# Reading a nanobody interface on a Hyphomicrobiales HIT domain

The surface this nanobody covers, on a HIT domain-containing protein from Hyphomicrobiales, includes a charged helical stretch near the N-terminus, several loops, and a patch where hydrophobic side chains meet two histidines. Every structure and binding effect described here is a computer prediction, with no measurement behind it.

Target sequence: MTDDRQAEWKLDQKWHDRVTGAACELCTLLEADTAVSLEGHKVADLRVSRWILGQNQYIRGYSILVLSSHAVELFELEKEVRGQFVDDIADASQALQRVLSPIKINLEIQGNVVPHLHCHIKPRFLVDRPGHARIFQNAGKIVLPDEDYQSMVSQLRDHIG

Starting nanobody: QVQLQESGGGLVQAGGSLRLSCAASGSTYRLIVSGWYRQAPGKQRELLASIYSNGYLYYADSVKDRFTISRDNAKNTVYLQINSLKPEDTAVYYCNSDYLINLESEESYWGQGTQVTVSS

A model of the two together, with the target as the first chain:
Amino acid sequence: MTDDRQAEWKLDQKWHDRVTGAACELCTLLEADTAVSLEGHKVADLRVSRWILGQNQYIRGYSILVLSSHAVELFELEKEVRGQFVDDIADASQALQRVLSPIKINLEIQGNVVPHLHCHIKPRFLVDRPGHARIFQNAGKIVLPDEDYQSMVSQLRDHIG
Amino acid sequence: QVQLQESGGGLVQAGGSLRLSCAASGSTYRLIVSGWYRQAPGKQRELLASIYSNGYLYYADSVKDRFTISRDNAKNTVYLQINSLKPEDTAVYYCNSDYLINLESEESYWGQGTQVTVSS
């Protein structure tokens, strides 16, 4: 089997295991239930999702909401659960608005690598206006001192709801 | 940057055994899967065995009865026990590990390889 064929097989197996939940990195994160993970710092468990303050703060307040059950596409969710996921996104976004005063909050649901449903929440600020977006895309990873994460998590928790 | 270093290769008589090791260093990322490959002169590199971070195992049919993959998480080391060696097992053996960089990005790293030579 050629190197290209071996690479394709390995990629297919990883995708299959992620989609089925047999080896899903976000399922593992949820089960471990730690205050700090490689993905970031746990803010709260919401209705149907876990709110993680992202480890990479290239965008101030960058967060990830991870659906608490394993599902890949929104249409797989029962209507009530899907609605609760949207409510969780709104509640986390509002807390971010209250604490950080962004000018807009961008939401992204992707999943081409880890397909377990998760929403990236990206607060944007005046310094992020058009013409500056390329700079942030090239900034690389920004990791804060631990006490800064702890302070931000505490403030965000105080403003949920 | 992740670095992978293989060891444990060498010259061995047919019927013998070797234990290959792959030590990882420099990683702060989440490990997804590690695997062992081999490449004989003039041949394509072939996957022999894989071990996922959750413990799932894969073996190629050609080696499933003779090779065993395992991991020591405390040492960040993946092993391949290779038994009942035949001259046909002569090859350079490589380890490979995939890491999750973030939820939308992953990277694959390779070691430099360790030679296994099986004499009749």

Numbering runs sequentially along each chain, with no antibody scheme. Each trial mutates the parent sequence, meaning the best nanobody so far, and is compared with it.

## CDR3 and CDR2 along the charged surface

Trial 1 changes Leu100 to Asp in CDR3, and predicted binding is far weaker. The leucine lies against target Glu25 and Val114, whereas the variant cannot be placed reliably. A carboxylate probably sits poorly between another acid and a hydrophobic side chain.

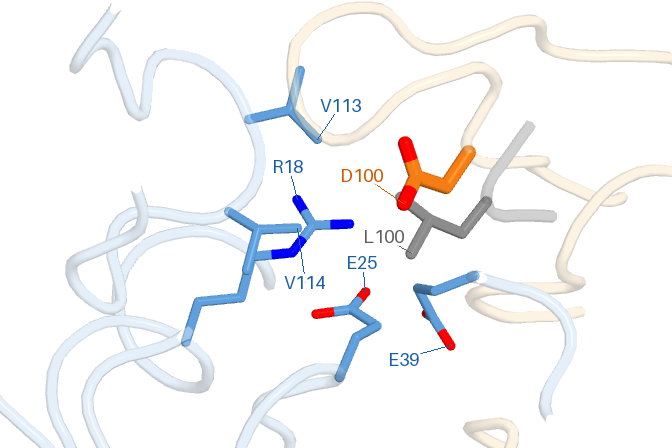
Leu100 to Asp near target Glu25 and Val114, with the old side chain gray, the new one orange and target residues blue. Only one of the repeated predictions is pictured each time, with dashes for its possible hydrogen bonds; the discussion ignores those that don't recur across predictions.

In trial 2, Asp98 to Glu in CDR3 is predicted to be neutral. Asp98 forms salt bridges with target Lys10 and Lys14, and the longer glutamate keeps only the latter. Hydrogen bonds from binder Asn54 and Asn96 also disappear, apparently at little cost.

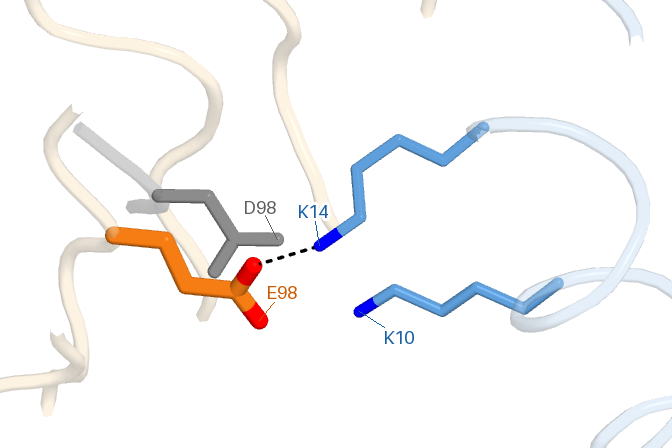
Asp98 to Glu beside target Lys10 and Lys14.

Trial 3 combines Tyr52 to Lys in CDR2 with Ser105 to Leu in CDR3, and ranks about level. The lysine turns a marginal contact into a salt bridge with target Asp17, while position 105 still only grazes target Val113. Lost contacts from binder Leu47 and Asn54 may offset the new charge pair.

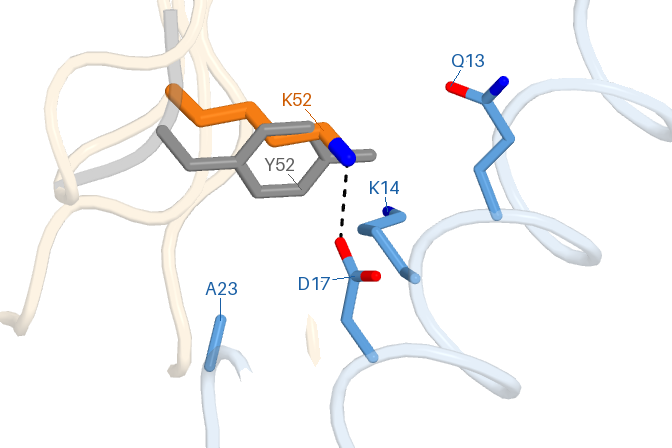
Tyr52 to Lys with target Gln13, Lys14, Asp17 and Ala23.

## The CDR3 tip and the flanking contacts

With Tyr29 to Met in CDR1 and Leu103 to Gly in CDR3, trial 4 is much less likely to bind, by the model. Tyr29 only brushes target Leu38. Leu103 nestles among target Leu26, Ile64, Val114 and His118, and shares a backbone hydrogen bond with Val114. No dependable complex emerges. The missing leucine is the natural suspect, though this pair cannot separate the causes.

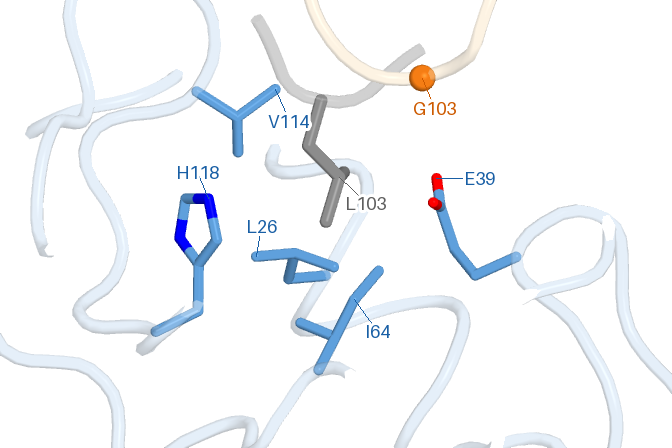
Leu103 to Gly among target Leu26, Ile64, Val114 and His118.

Trial 5, Leu103 to Tyr plus Glu104 to Asp, ranks lower. Glu104 lies against target Gln110 and His120 and hydrogen-bonds to His118, His120 and the Gly111 backbone. The variant's placement is uncertain. Tyrosine may crowd the leucine's pocket, aspartate may fall short of the histidines, or both.

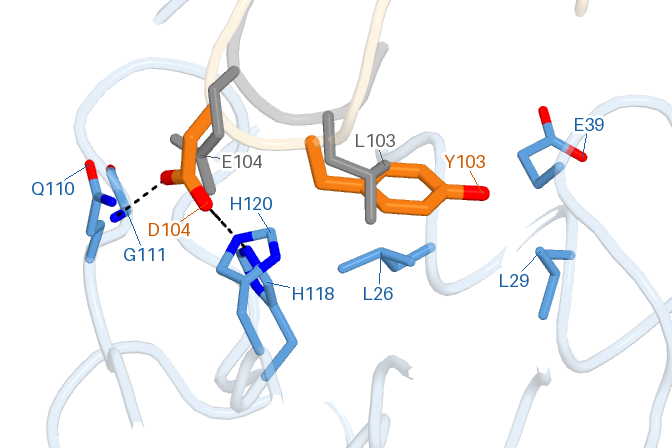
Leu103 to Tyr and Glu104 to Asp near target Leu26, Gln110, His118 and His120.

Predicted binding holds steady in trial 6, which pairs Tyr58 to Leu in CDR2 with Asp98 to Gln. Leucine preserves the contact with target Trp9. Glutamine replaces the salt bridges with a hydrogen bond to target Lys14, and binder Tyr37 gains one to target Lys10. Neutral polar partners seem adequate for these lysines.

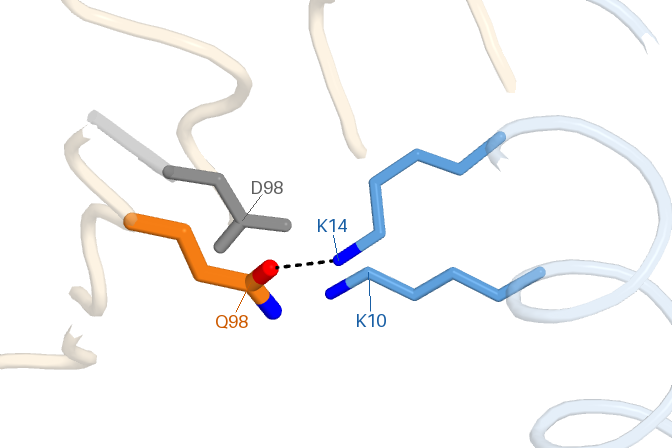
Asp98 to Gln beside target Lys10 and Lys14.

Trial 7 makes Thr28 to Ser in CDR1 and Ser108 to Phe in CDR3, with little change in rank. Position 28 stays at the fringe of target Leu38, and position 108 trades a glancing contact with target Lys10 for one with Lys14. Binder Tyr58 leaves target Trp9 without evident penalty.

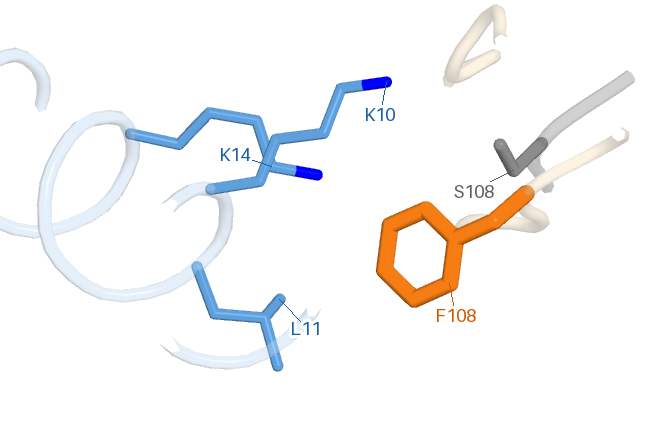
Ser108 to Phe near target Lys10, Leu11 and Lys14.

Leu103 to Gly returns alone in trial 8 and is predicted to be strongly deleterious. The model again finds no reliable arrangement, so this mutation suffices to explain trial 4. Glycine probably leaves the hydrophobic pocket empty and loosens the loop.

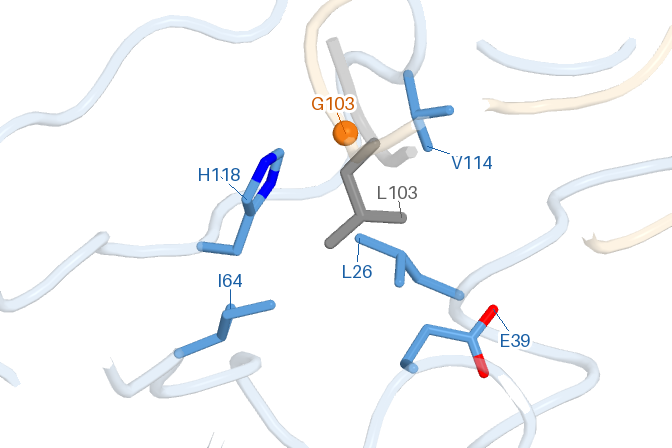
Leu103 to Gly with target Leu26, Glu39, Ile64, Val114 and His118.

For Tyr58 to Trp, trial 9, the predicted effect is neutral. The larger ring still rests on target Trp9, while binder Leu47 loses its contact there and Asn54 loses its hydrogen bond to target Ala22. Together with trial 6, this suggests that position 58 accepts hydrophobic side chains of varied size.

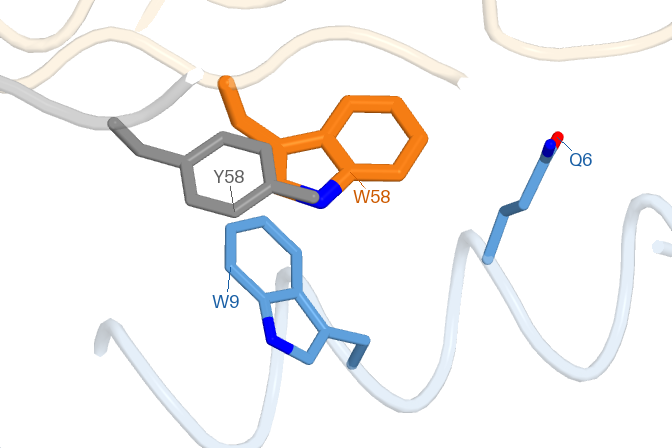
Tyr58 to Trp beside target Gln6 and Trp9.

## CDR1 and CDR2 by the target helix

Trial 10 brings Val33 to Thr in CDR1 and Glu107 to Leu in CDR3, and predicted binding is much stronger. Val33 skims target Lys10 and Lys14, threonine skims only Lys14, and position 107 has no lasting contact before or after. Elsewhere, binder Ile32, Leu47 and Tyr52 settle against target Arg18, Gln13 and Asp17 respectively, while Leu100 loses its contacts.

The nanobody seems to reseat along the helix, but the mutated residues' own contacts do not explain the gain, and neither can be credited alone. Both enter the parent sequence.

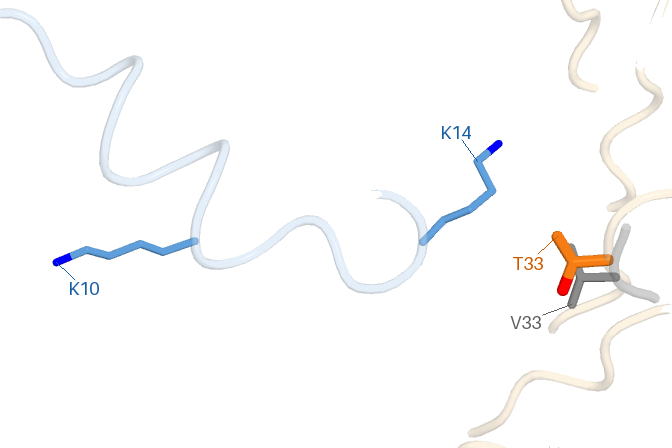
Val33 to Thr near target Lys10 and Lys14.

Ile32 to Met in CDR1 and Leu57 to Ile in CDR2 make trial 11 more likely to bind, by the model. Methionine gives up the contact with target Arg18, and position 57 still has no steady partner. Binder Thr33 and Asp98 close in on target Lys14, and Leu100 returns to target Glu25, although binder Arg30 loses its salt bridge to target Glu39. The benefit looks indirect, and both mutations carry forward.

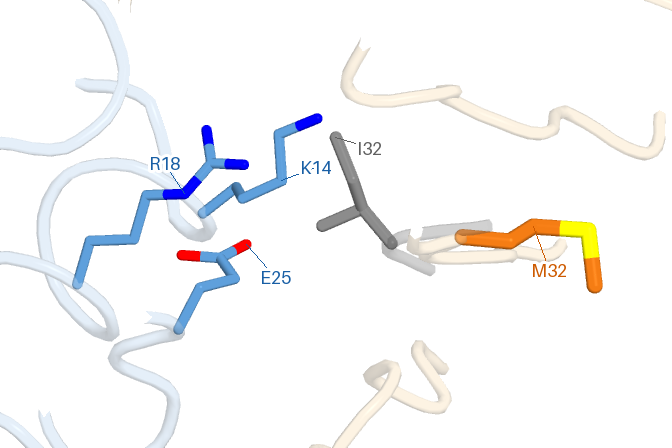
Ile32 to Met with target Lys14, Arg18 and Glu25.

Trial 12, Tyr56 to Trp in CDR2, ranks far lower. Tyrosine lies against target Ala22 and Ala23, and with tryptophan the complex becomes uncertain. The broader ring may not fit so close to this loop.

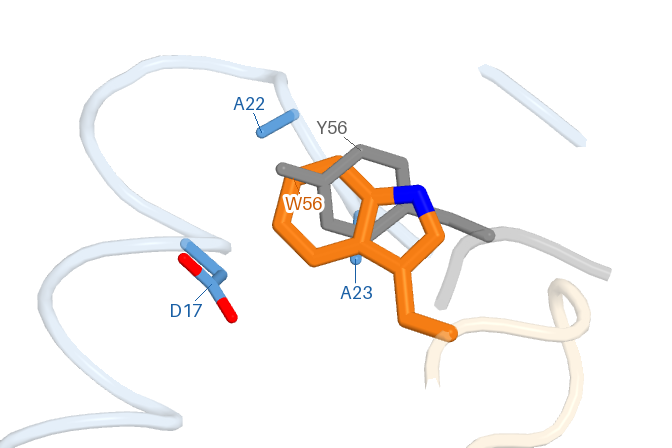
Tyr56 to Trp near target Asp17, Ala22 and Ala23.

## Across CDR3 and the neighboring CDR2

In trial 13, Ser53 to Gly in CDR2 with Leu100 to Met leaves predicted binding essentially unchanged. Glycine drops a faint contact with target Glu25, while methionine covers target Glu25 and Val114 as leucine does. Since the parent sequence improved in trial 10 without these contacts, the trouble with Asp100 is more plausibly its charge than lost packing.

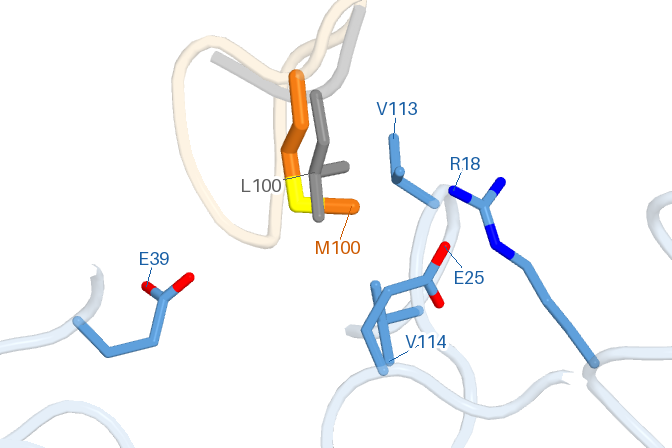
Leu100 to Met near target Glu25 and Val114.

Tyr58 to Ile with Glu104 to Pro, trial 14, is predicted to be severely deleterious. In the parent sequence, Tyr58 now meets target Gln13 and Glu104 retains its hydrogen bonds, but the variant has no trustworthy placement. Proline cannot reproduce those bonds and constrains the backbone, making it the likelier cause, though it is not tested alone.

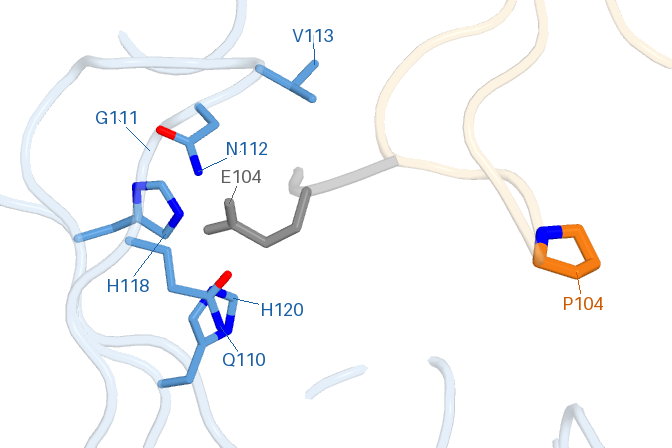
Glu104 to Pro, laid onto the earlier design's pose, near target Gln110, Gly111, His118 and His120.

Predicted binding is far weaker in trial 15, Leu103 to Tyr with Ser105 to Arg. Leu103 occupies its pocket, now also touching target Glu39, and Ser105 just reaches target Val113. The variant's position is unresolved. Tyrosine at 103 also appears in trial 5, suggesting a poor fit, but arginine could contribute.

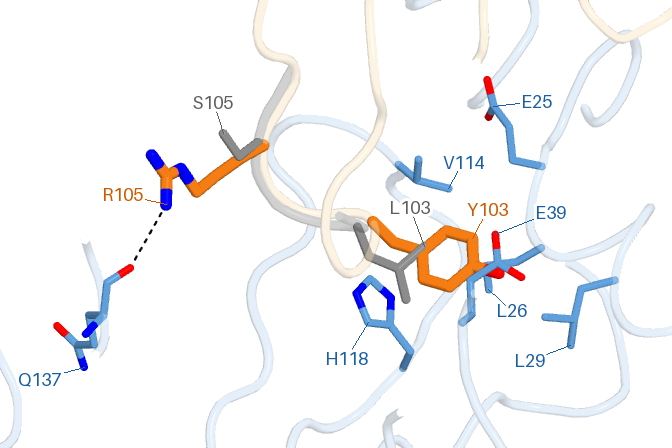
Leu103 to Tyr and Ser105 to Arg near target Leu26, Glu39, Val114 and His118.

Trial 16, Glu106 to Ala in CDR3, ranks higher. Glutamate forms salt bridges with target Lys14 and Arg18 and leans on Val113, whereas alanine merely grazes Val113. Binder Met32 now contacts target Arg18 and Val113, and Arg30 regains its salt bridge, although Leu100 disengages and Leu103 loses its backbone hydrogen bond. The smaller side chain may make room for methionine. Ala106 joins the parent sequence.

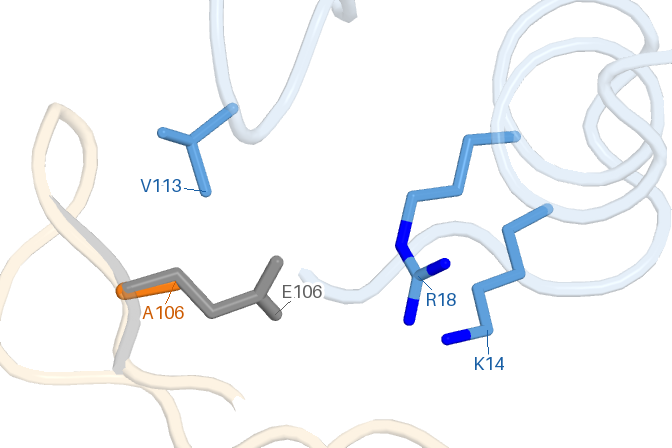
Glu106 to Ala with target Lys14, Arg18 and Val113.

With Tyr56 to Lys, trial 17 is less likely to bind, by the model. Tyrosine here spans target Asp17, Ala22 and Ala23. Lysine forms a salt bridge with Asp17 and keeps Ala22 but loses Ala23, and binder Asp98 no longer lies closely along target Lys14. Given trial 12, this site seems to prefer a flat ring of tyrosine's size.

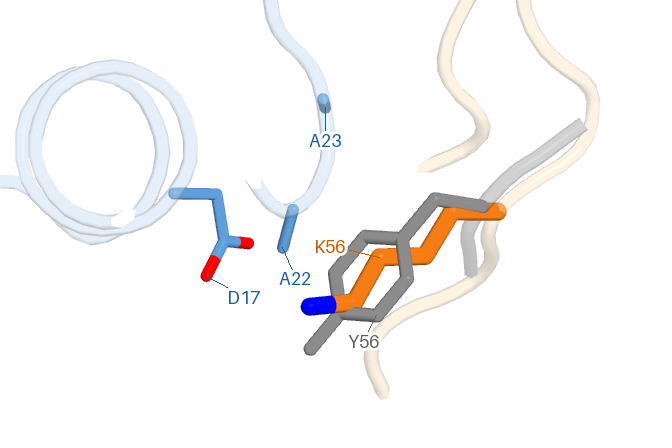
Tyr56 to Lys beside target Asp17, Ala22 and Ala23.

## The whole interface

The best design comes from trial 16 and carries Ile32 to Met, Val33 to Thr, Leu57 to Ile, Glu106 to Ala and Glu107 to Leu. It ranks far above the start, with a confidently modelled interface.

Final nanobody: QVQLQESGGGLVQAGGSLRLSCAASGSTYRLMTSGWYRQAPGKQRELLASIYSNGYIYYADSVKDRFTISRDNAKNTVYLQINSLKPEDTAVYYCNSDYLINLESALSYWGQGTQVTVSS

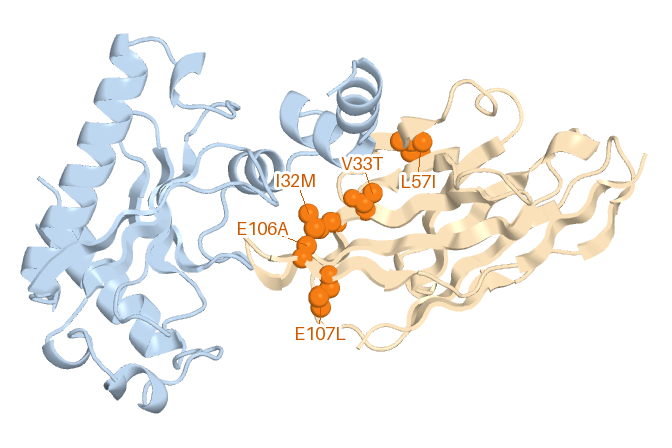
The final complex, with the target pale blue, the binder pale orange and side chains that differ from the start as orange spheres.

The predictions favor leucine at binder position 103, filling the pocket around target Leu26, Ile64 and Val114. They also favor keeping Glu104 at the target histidines, though its replacements are only tried in pairs.

Along the target helix and adjoining loop, the favored design uses binder Tyr52 and Tyr56 around target Asp17 and Ala23. Binder Thr33, Asn96 and Asp98 offer polar partners for target Lys14 and Arg18, and Met32 adds hydrophobic contact beside a small Ala106. Binder Arg30 pairs with target Glu39.

The predictions argue against aspartate at 100, glycine at 103, tryptophan or lysine at 56, and probably tyrosine at 103 and proline at 104. Salt bridges alone are a poor guide: those added to target Asp17 bring no predicted gain, while giving up those of binder Glu106 does.